# Designing an antibody against a Kribbella flavida protein

The surface this antibody Fv covers is a largely nonpolar patch of helices and loops, with an acidic residue and exposed backbone groups. It belongs to a phosphopantetheine-binding protein from Kribbella flavida, possibly a single domain of it.

Target sequence: MEHLQQTWPDAFEETVRSLLPAYPAQQPLPPDASFRSVGLDSLGIMTLVMRLQQRFAVRFPPAVVAIANFETPAAAWRTVSAALDDNS

Starting design: VH: EVQLVQSGPEVKKPGASIKVSCRASGYTFTSHAITWVRQAPGQGLEWMGWIIPRYGTTNSAQKFQGRVTMTTDTSTSTAYMEVRSLRSDDTAVYYCARMSDIFATSSDDDYWGQGTLVTVSS VL: DIVMTQSPLSLPVTLGQPASISCRSSRGILNSYGNNLLNWFQQRPGQSPRRLIHNASNRDSGVPDRFSGSGSRTDFTLKISRVEAEDVGVYYCMQNLALPYTFGQGTKVEIK

The predicted pose of the binder on its target:
């Protein structure tokens, strides 16, 4: 099984997978697939936001907290990355 | 019909703990967060925190962190809120409520339990 | 914390006349979807609270159309176009933009 490149650190991957326990561990997270397509409802996305803030020690401004910014693994990682850059 | 039914009133001494229950019916329990709000006699409403039953995620106001535990039992559709190390200024009516989540694009109505009076006196 | 400030705190009204309650937030409460996350609750004597208005201006189901909400950013108003006896109680604004969510102090509406 080919492990495709990751555009995010292991810490991000672990956090996302903690909310997707039925997602196969050997299967890569598709960067652009909607979290809702794999069963993560809006409360699950809110939980992801809170866990990412805790894991990366960042605080997202309310204007940033929107489903579109956390809808896919790629979108969520861009949002975390932007918050980390601001926290430099 | 959505209903939230809370446990009955309690009288406690300082230092004790109280666990208030909130049994939900008439909707899918895991589809909404449960919010806890209290109201001291003659005072306004104070937000305590919320729990997301599906994921076990909680948030509470800073003043309650360390003393308040929120849990759920999804098999009985029941939320619980425990306050430890009770003080006299914890005397209040404690409400559970189902409210729209913060991402909700729907205009779901809120539903409140009847309230649970907790009296803390020596 | 976002502080919510209501005025007046006590509002004696005459039946059949309009009433207006102001609520100001210590900062803007607009979310990324363009909604002001301001709620209005009514608590009749001896009863649990009930939400009347969400997103600043949207009435909840079963709320009479004499209740309306308006405002944006930091300044919000609840209006009752013609006060009825059943409208006696305490009214609270609440923001749910930022944790911890916070209520205003309440406005007691009573018939004079």
């Amino acid at each position: 099984m080919e492990h495709l490149q990751q555009t995010w650190p292991d810490a991000f991957e672990e956090t996302v997978r903690s909310l997707l326990p039925a997602y196969p561990a050997q299967q890569p997270l598709p960067p652009d697939a909607s979290f809702r397509s794999v069963g993560l409802d809006s409360l699950g996305i809110m939980t992801l936001v809170m866990r990412l803030q805790q894991r990366f020690a960042v605080r997202f401004p309310p204007a940033v907290v929107a489903i579109a910014n956390f809808e896919t693994p790629a979108a969520a990682w861009r949002t975390v990355s932007a918050a980390l850059d601001d926290n430099s | 019909e959505v209903q939230l039914v809370q446990s009955g009133p309690e009288v406690k001494k300082p230092g004790a703990s109280i666990k208030v229950s909130c049994r939900a019916s008439g909707y899918t329990f895991t589809s909404h967060a449960i919010t806890w709000v209290r109201q001291a006699p003659g005072q306004g409403l104070e937000w305590m925190g919320w729990i997301i039953p599906r994921y076990g995620t909680t948030n509470s106001a800073q003043k309650f962190q360390g003393r308040v535990t929120m849990t759920t039992d999804t098999s009985t559709s029941t939320a619980y809120m425990e306050v430890r190390s009770l003080r006299s200024d914890d005397t209040a009516v404690y409400y559970c409520a189902r409210m729209s989540d913060i991402f909700a694009t729907s205009s779901d109505d809120d539903y409140w339990g009847q309230g649970t009076l907790v009296t803390v006196s020596s | 914390d976002i502080v919510m400030t209501q005025s007046p705190l006590s509002l004696p009204v005459t039946l059949g006349q309009p009433a207006s309650i102001s609520c100001r937030s210590s900062r803007g409460i607009l979310n990324s979807y363009g909604n002001n996350l301001l709620n209005w609750f009514q608590q009749r004597p001896g009863q649990s609270p009930r939400r009347l208005i969400h997103n600043a201006s949207n009435r909840d189901s079963g709320v009479p159309d004499r209740f309306s909400g308006s405002g944006s950013r930091t300044d919000f108003t609840l209006k009752i176009s013609r006060v009825e006896a059943e409208d006696v109680g305490v009214y609270y604004c609440m923001q749910n933009l930022a944790l911890p969510y916070t209520f205003g102090q309440g406005t007691k509406v009573e018939i004079k």

Nothing here is measured: every structure and outcome is computed. Binder residues are marked heavy or light and numbered sequentially along each chain. Each variant is built on and compared with the baseline, the best design so far.

## 1. Heavy T57I + F103K

Heavy T57 hydrogen-bonds to target T47 and touches M50; heavy F103 nestles among target S42, I45, M46 and V65 to I67. Are these mutations likely to reinforce binding?

Prediction: No, likely greatly undermined. No reliable pose emerges. Burying lysine in a nonpolar patch may be costly, but either mutation could be responsible.

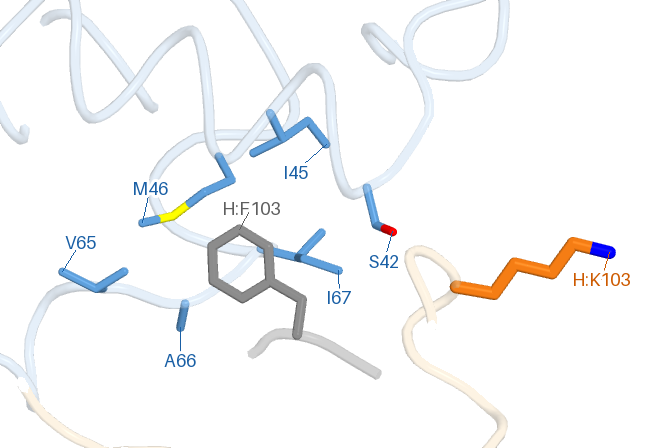
Heavy F103K is overlaid on the earlier pose, old side chain gray and new orange, with target residues including I45, M46 and I67 blue. The close-ups each come from a single predicted structure, whose polar contacts are dashed; the description keeps to bonds found in a majority of the models.

## 2. Heavy H32F + light S32M

Heavy H32 grazes target L43, and light S32 grazes target A63 and A66. Is this pair expected to hurt binding?

Prediction: Yes, binding suffers. Light M32 rests against target A66 and A68, but heavy I102 loses target M46, which may outweigh that gain.

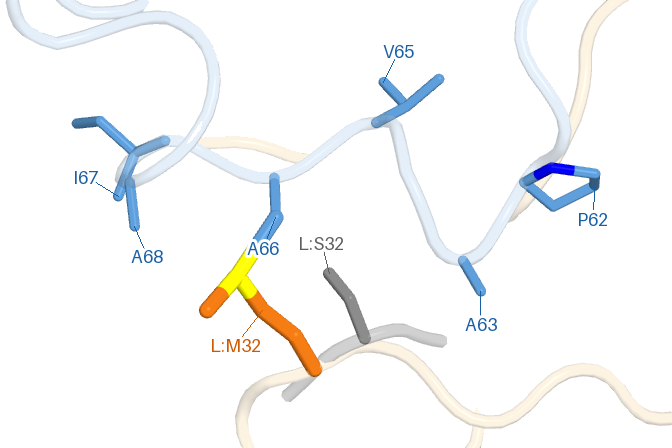
Light S32M is shown with target A63, A66 and A68.

## 3. Heavy Y55V + light R27I

Heavy Y55 lies against target L19, L40, L43, G44 and T47 and hydrogen-bonds to D41; light R27 brushes target P62. Is modelled binding stronger or weaker?

Prediction: Much weaker. The complex cannot be placed with confidence. Valine is plausibly too small to replace the ring, though neither mutation is isolated.

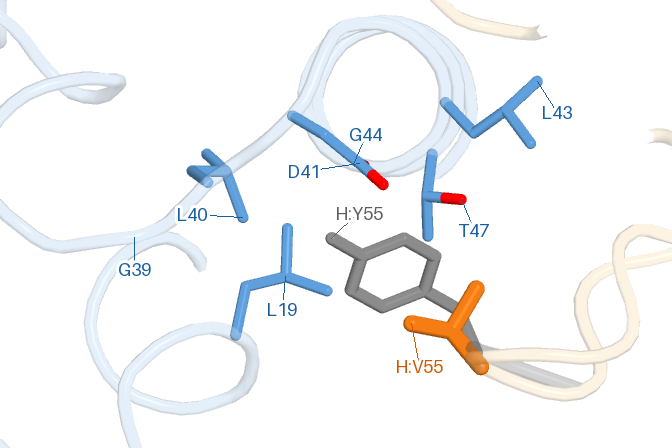
Heavy Y55V is overlaid on the earlier pose near target L19, D41 and L43.

## 4. Light S32N

Light S32 only skims target A63 and A66. Is asparagine likely to reinforce the interaction?

Prediction: No, likely left as is. Light N32 touches target A66 and hydrogen-bonds to the A63 backbone, while light Y33 gains a bond to the target A68 backbone. These bonds may merely repay the cost of displacing water.

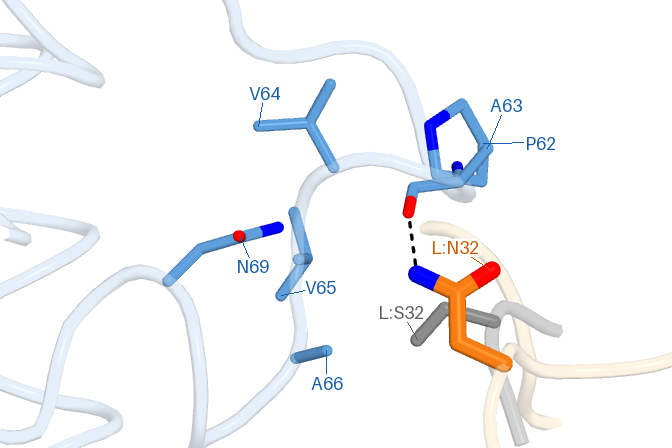
Light S32N is shown with target A63 and A66.

## 5. Light S32Q

Glutamine puts a longer amide in place of the same serine, beside target A63 and A66. Should we expect it to hurt binding?

Prediction: No, it is essentially neutral. Light Q32 leans on target A66, a contact that apparently adds little.

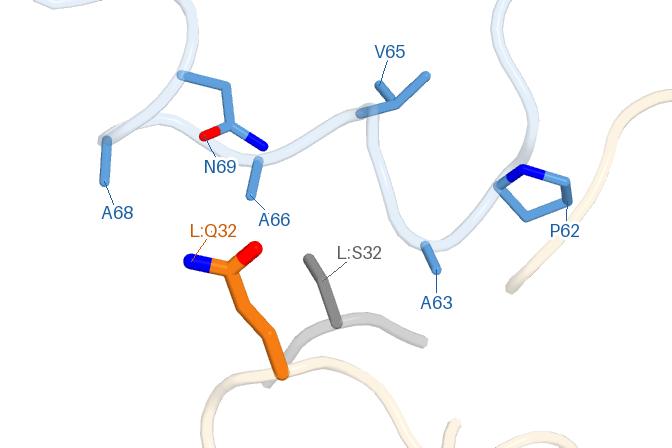
Light S32Q appears beside target A63, A66 and A68.

## 6. Heavy S106G + light L97Y + light L99F

Light L97 sits against target P62; heavy S106 and light L99 make no lasting target contact. Is predicted binding stronger or weaker?

Prediction: Stronger, and this becomes the baseline. Light Y97 keeps target P62, light F99 grazes target M46 and R59, and heavy G106 stays clear, while heavy Y55 loses target L40. These contacts do not explain the gain.

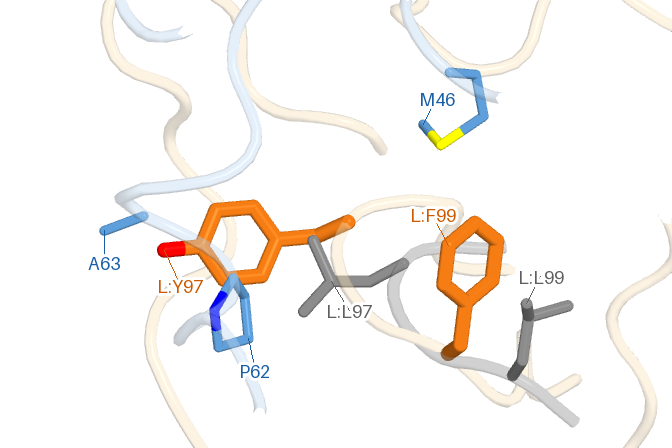
Light L97Y + L99F are shown with target M46, P62 and A63.

## 7. Heavy T30L + T58A + I102Y

Heavy T30 brushes target L43, heavy T58 brushes target M50, and heavy I102 presses against target L43 and M46. Is this trio likely to reinforce binding?

Prediction: No, likely greatly undermined. Heavy L30 and Y102 lack the target L43 contact, although heavy Y102 keeps target M46 and heavy A58 still brushes target M50. Heavy I52 loses target M46, so the larger ring may be crowding its neighbours.

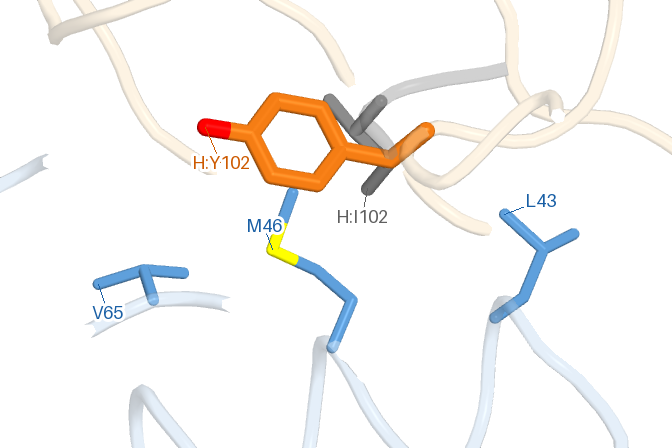
Heavy I102Y appears with target L43, M46 and V65.

## 8. Light Y33D

In this baseline, light Y33 in CDR-L1 only skims target I67 and A68. Is aspartate expected to hurt binding?

Prediction: No, it helps greatly, and joins the baseline. Light D33 contacts target A66 and hydrogen-bonds to the I67 and A68 backbone. Light S32 gains bonds to target N69 and the A63 backbone. A short carboxylate suits exposed backbone NH groups at the start of a helix, and probably lets the loop settle closer.

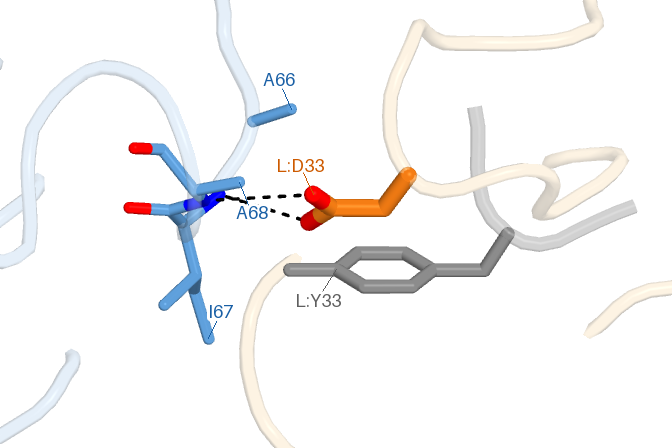
Light Y33D is shown with target A66, I67 and A68.

## 9. Heavy N59D

Heavy N59 in CDR-H2 rests on target M50. Is computed binding stronger or weaker with aspartate?

Prediction: Weaker. The contact persists, so the likely cost is a charge beside nonpolar methionine.

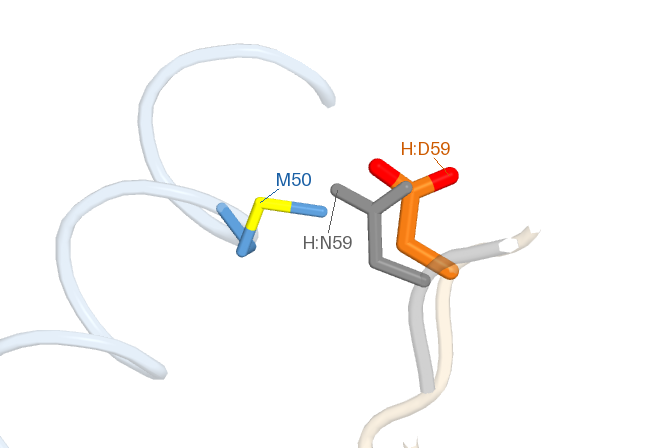
Heavy N59D appears beside target M50.

## 10. Heavy F103Y + light D33Y + light Y101L

Heavy F103 fills the patch around target I45, M46 and V65; light D33 bonds to the target I67 and A68 backbone; light Y101 has no stable target contact. Are these mutations likely to reinforce binding?

Prediction: No, likely severely undermined. No dependable pose results. A buried hydroxyl and the lost carboxylate are both plausible causes.

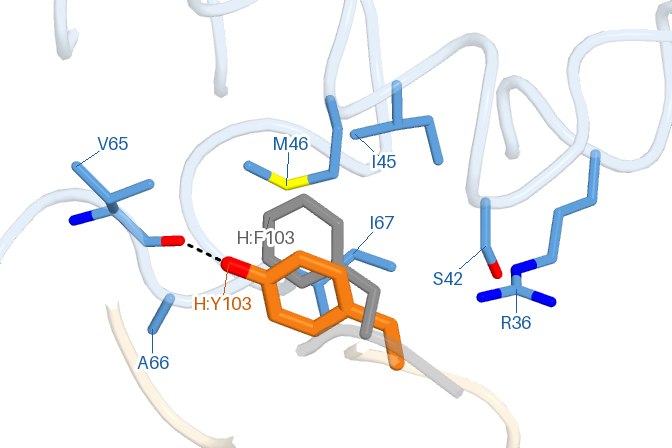
Heavy F103Y is shown with target S42, I45, M46 and V65.

## 11. Heavy T57H + heavy I102Q + light D33L

Heavy T57 bonds to target T47 and touches M50, heavy I102 contacts target M46, and light D33 bonds to the target backbone. Should we expect this combination to hurt binding?

Prediction: Yes, binding suffers badly. The pose is uncertain. Each mutation alters an interface residue's shape or polarity, so any could contribute.

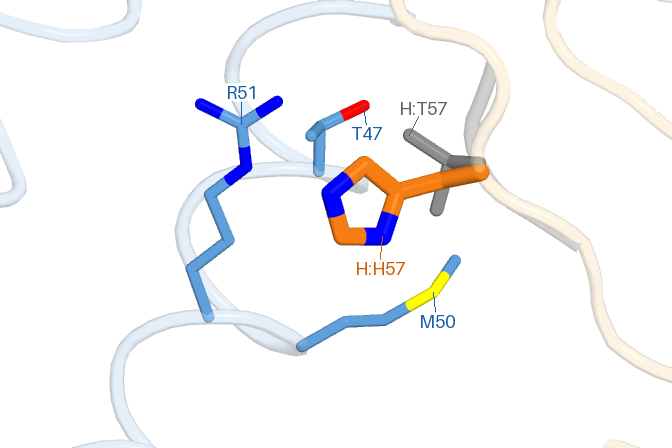
Heavy T57H appears with target T47, M50 and R51.

## 12. Heavy D101L + light Y97I

Heavy D101 touches target L43; light Y97 covers target P62 and A63, bonding to the latter's backbone. Is modelled binding stronger or weaker?

Prediction: Stronger, and both mutations enter the baseline. Heavy L101 makes no lasting target contact, and light I97 keeps only target P62. Removing a charge near target L43 may help, but the contacts leave the gain unexplained.

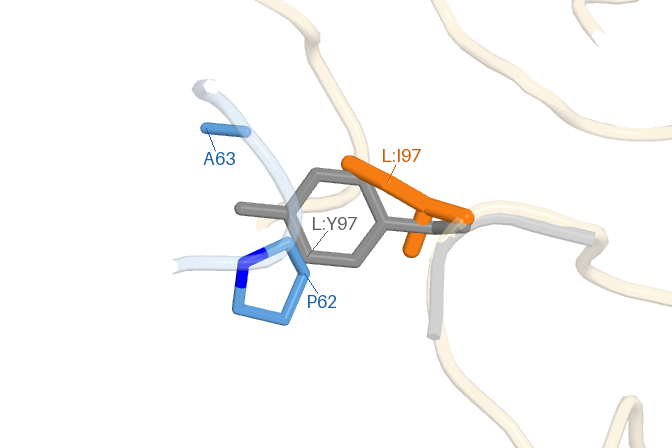
Light Y97I is shown with target P62 and A63.

## 13. Light N96S + I97Y

Light N96 has no settled target contact, and light I97 rests on target P62. Is this pair likely to reinforce binding?

Prediction: No, likely left as is. Light Y97 regains target A63 and its backbone bond, but heavy W50 loses target M50 and light N31 loses target A63. The changes may cancel.

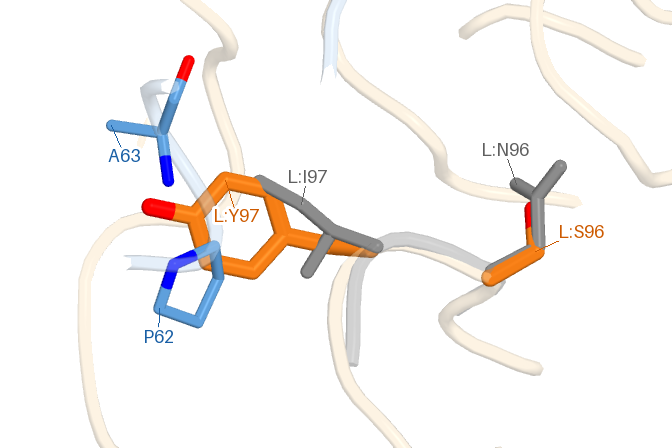
Light N96S + I97Y appear with target P62 and A63.

## 14. Light D33Y + I97L

Light D33 bonds to the target I67 and A68 backbone, and light I97 touches target P62. Is restoring the starting residues expected to hurt binding?

Prediction: Yes, binding suffers. Light L97 keeps target P62, but light Y33 lacks the target A68 bond. Light N31 and S32 lose interactions with target A63, and heavy W50 loses target M50. A loosened CDR-L1 is the likely cause, consistent with variant 8.

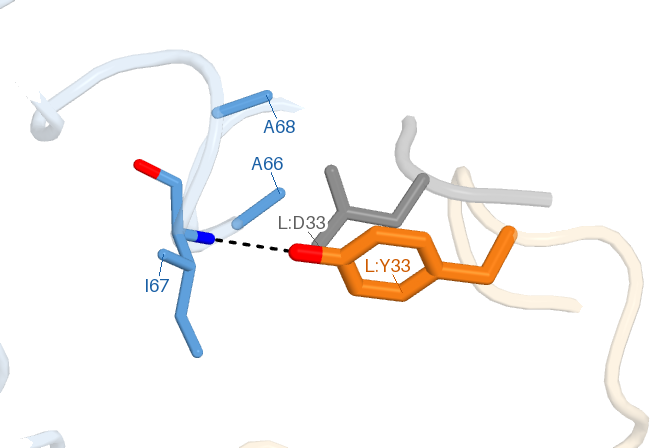
Light D33Y is shown with target A66, I67 and A68.

## 15. Light R27S

Light R27 now makes no persistent target contact. Is predicted binding stronger or weaker with serine?

Prediction: Neither; about equal. Serine also stays clear, suggesting a peripheral position.

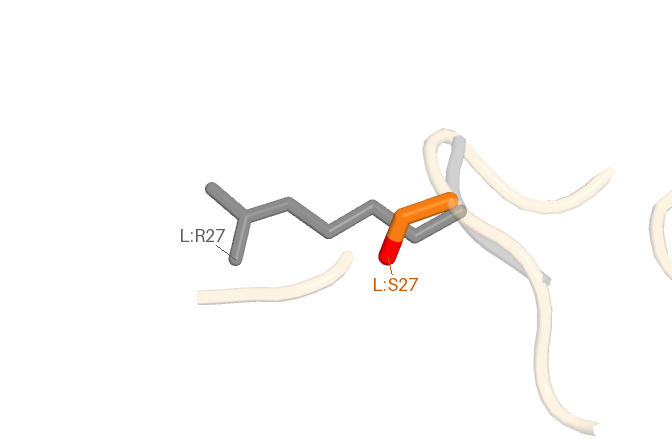
Light R27S is shown with no target residue close enough to draw.

## 16. Heavy A33E

Heavy A33 in CDR-H1 grazes target L43. Is glutamate likely to reinforce the interaction?

Prediction: No, likely unchanged. Glutamate also just grazes target L43, perhaps keeping its charge in water.

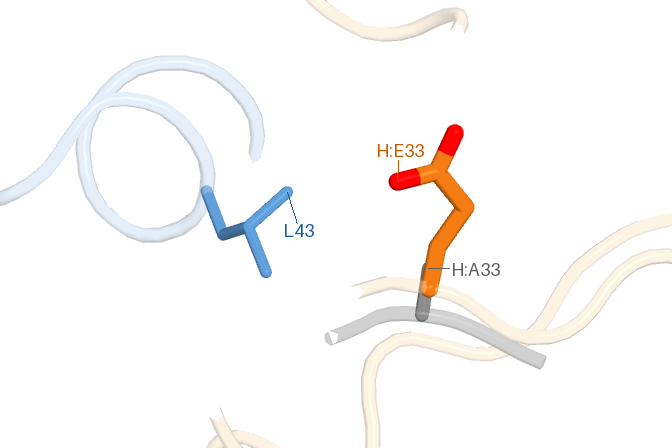
Heavy A33E appears beside target L43.

## 17. Heavy Y55S + light L30K + light N31S

Heavy Y55 covers target L19, L43, G44 and T47; light L30 brushes target A63, and light N31 rests on it. Should we expect these mutations to hurt binding?

Prediction: Yes, binding suffers greatly. No convincing pose forms. As in variant 3, losing the ring is a plausible but unisolated cause.

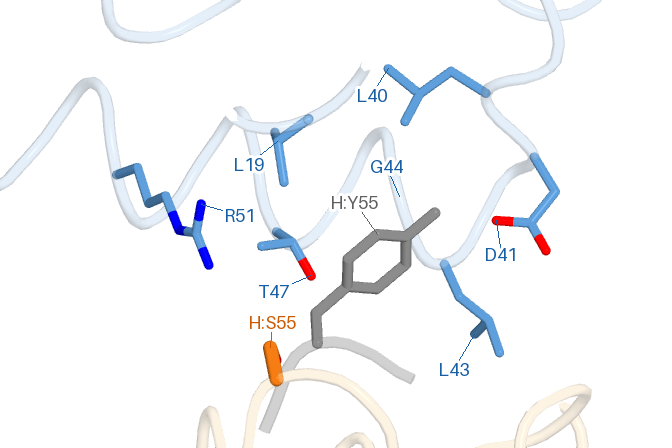
Heavy Y55S is overlaid on the earlier pose near target L19, L43 and T47.

## 18. Heavy I52A + heavy N59G + light D33G

Heavy I52 contacts target L43 and M46, heavy N59 contacts target M50, and light D33 engages target A66 to A68. Is computed binding stronger or weaker?

Prediction: Much weaker. Heavy A52 keeps only target L43, heavy G59 and light G33 merely skim target M50 and A66 respectively, and heavy F103 loses target S42. Shortening these side chains probably costs both packing and hydrogen bonding.

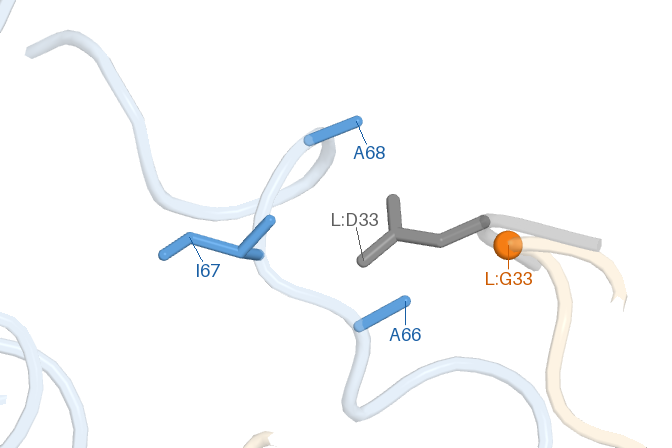
Light D33G is shown with target A66, I67 and A68.

## What this target wants

The best design is variant 12, predicted to bind far better than the start, with a confidently modelled interface. It carries heavy D101L + S106G and light Y33D + L97I + L99F.

Final design: VH: EVQLVQSGPEVKKPGASIKVSCRASGYTFTSHAITWVRQAPGQGLEWMGWIIPRYGTTNSAQKFQGRVTMTTDTSTSTAYMEVRSLRSDDTAVYYCARMSLIFATGSDDDYWGQGTLVTVSS VL: DIVMTQSPLSLPVTLGQPASISCRSSRGILNSDGNNLLNWFQQRPGQSPRRLIHNASNRDSGVPDRFSGSGSRTDFTLKISRVEAEDVGVYYCMQNIAFPYTFGQGTKVEIK

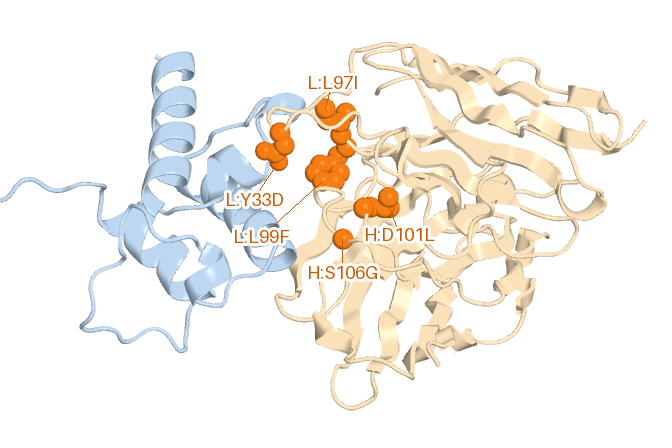
The final complex shows the target pale blue, the binder pale orange and side chains differing from the start as orange spheres.

The predictions most clearly favor a short, acidic hydrogen-bond acceptor, light D33, against the target I67 and A68 backbone, with light S32 bonding to target A63 and N69. At light 97, isoleucine and tyrosine both appear able to cover target P62.

They also favor keeping a nonpolar core: aromatic heavy F103 between target I45 and I67, aromatic heavy Y55 over target L19 and L43, and aliphatic heavy I52 and I102 on target L43 and M46. Around it, heavy W50 and neutral heavy N59 cover target M50, heavy T57 bonds to target T47, and heavy R54 forms a salt bridge with target D41.

They disfavor a negative charge beside target M50. Variants that shrink core side chains or make them more polar also fare poorly, although that evidence comes from combined mutations.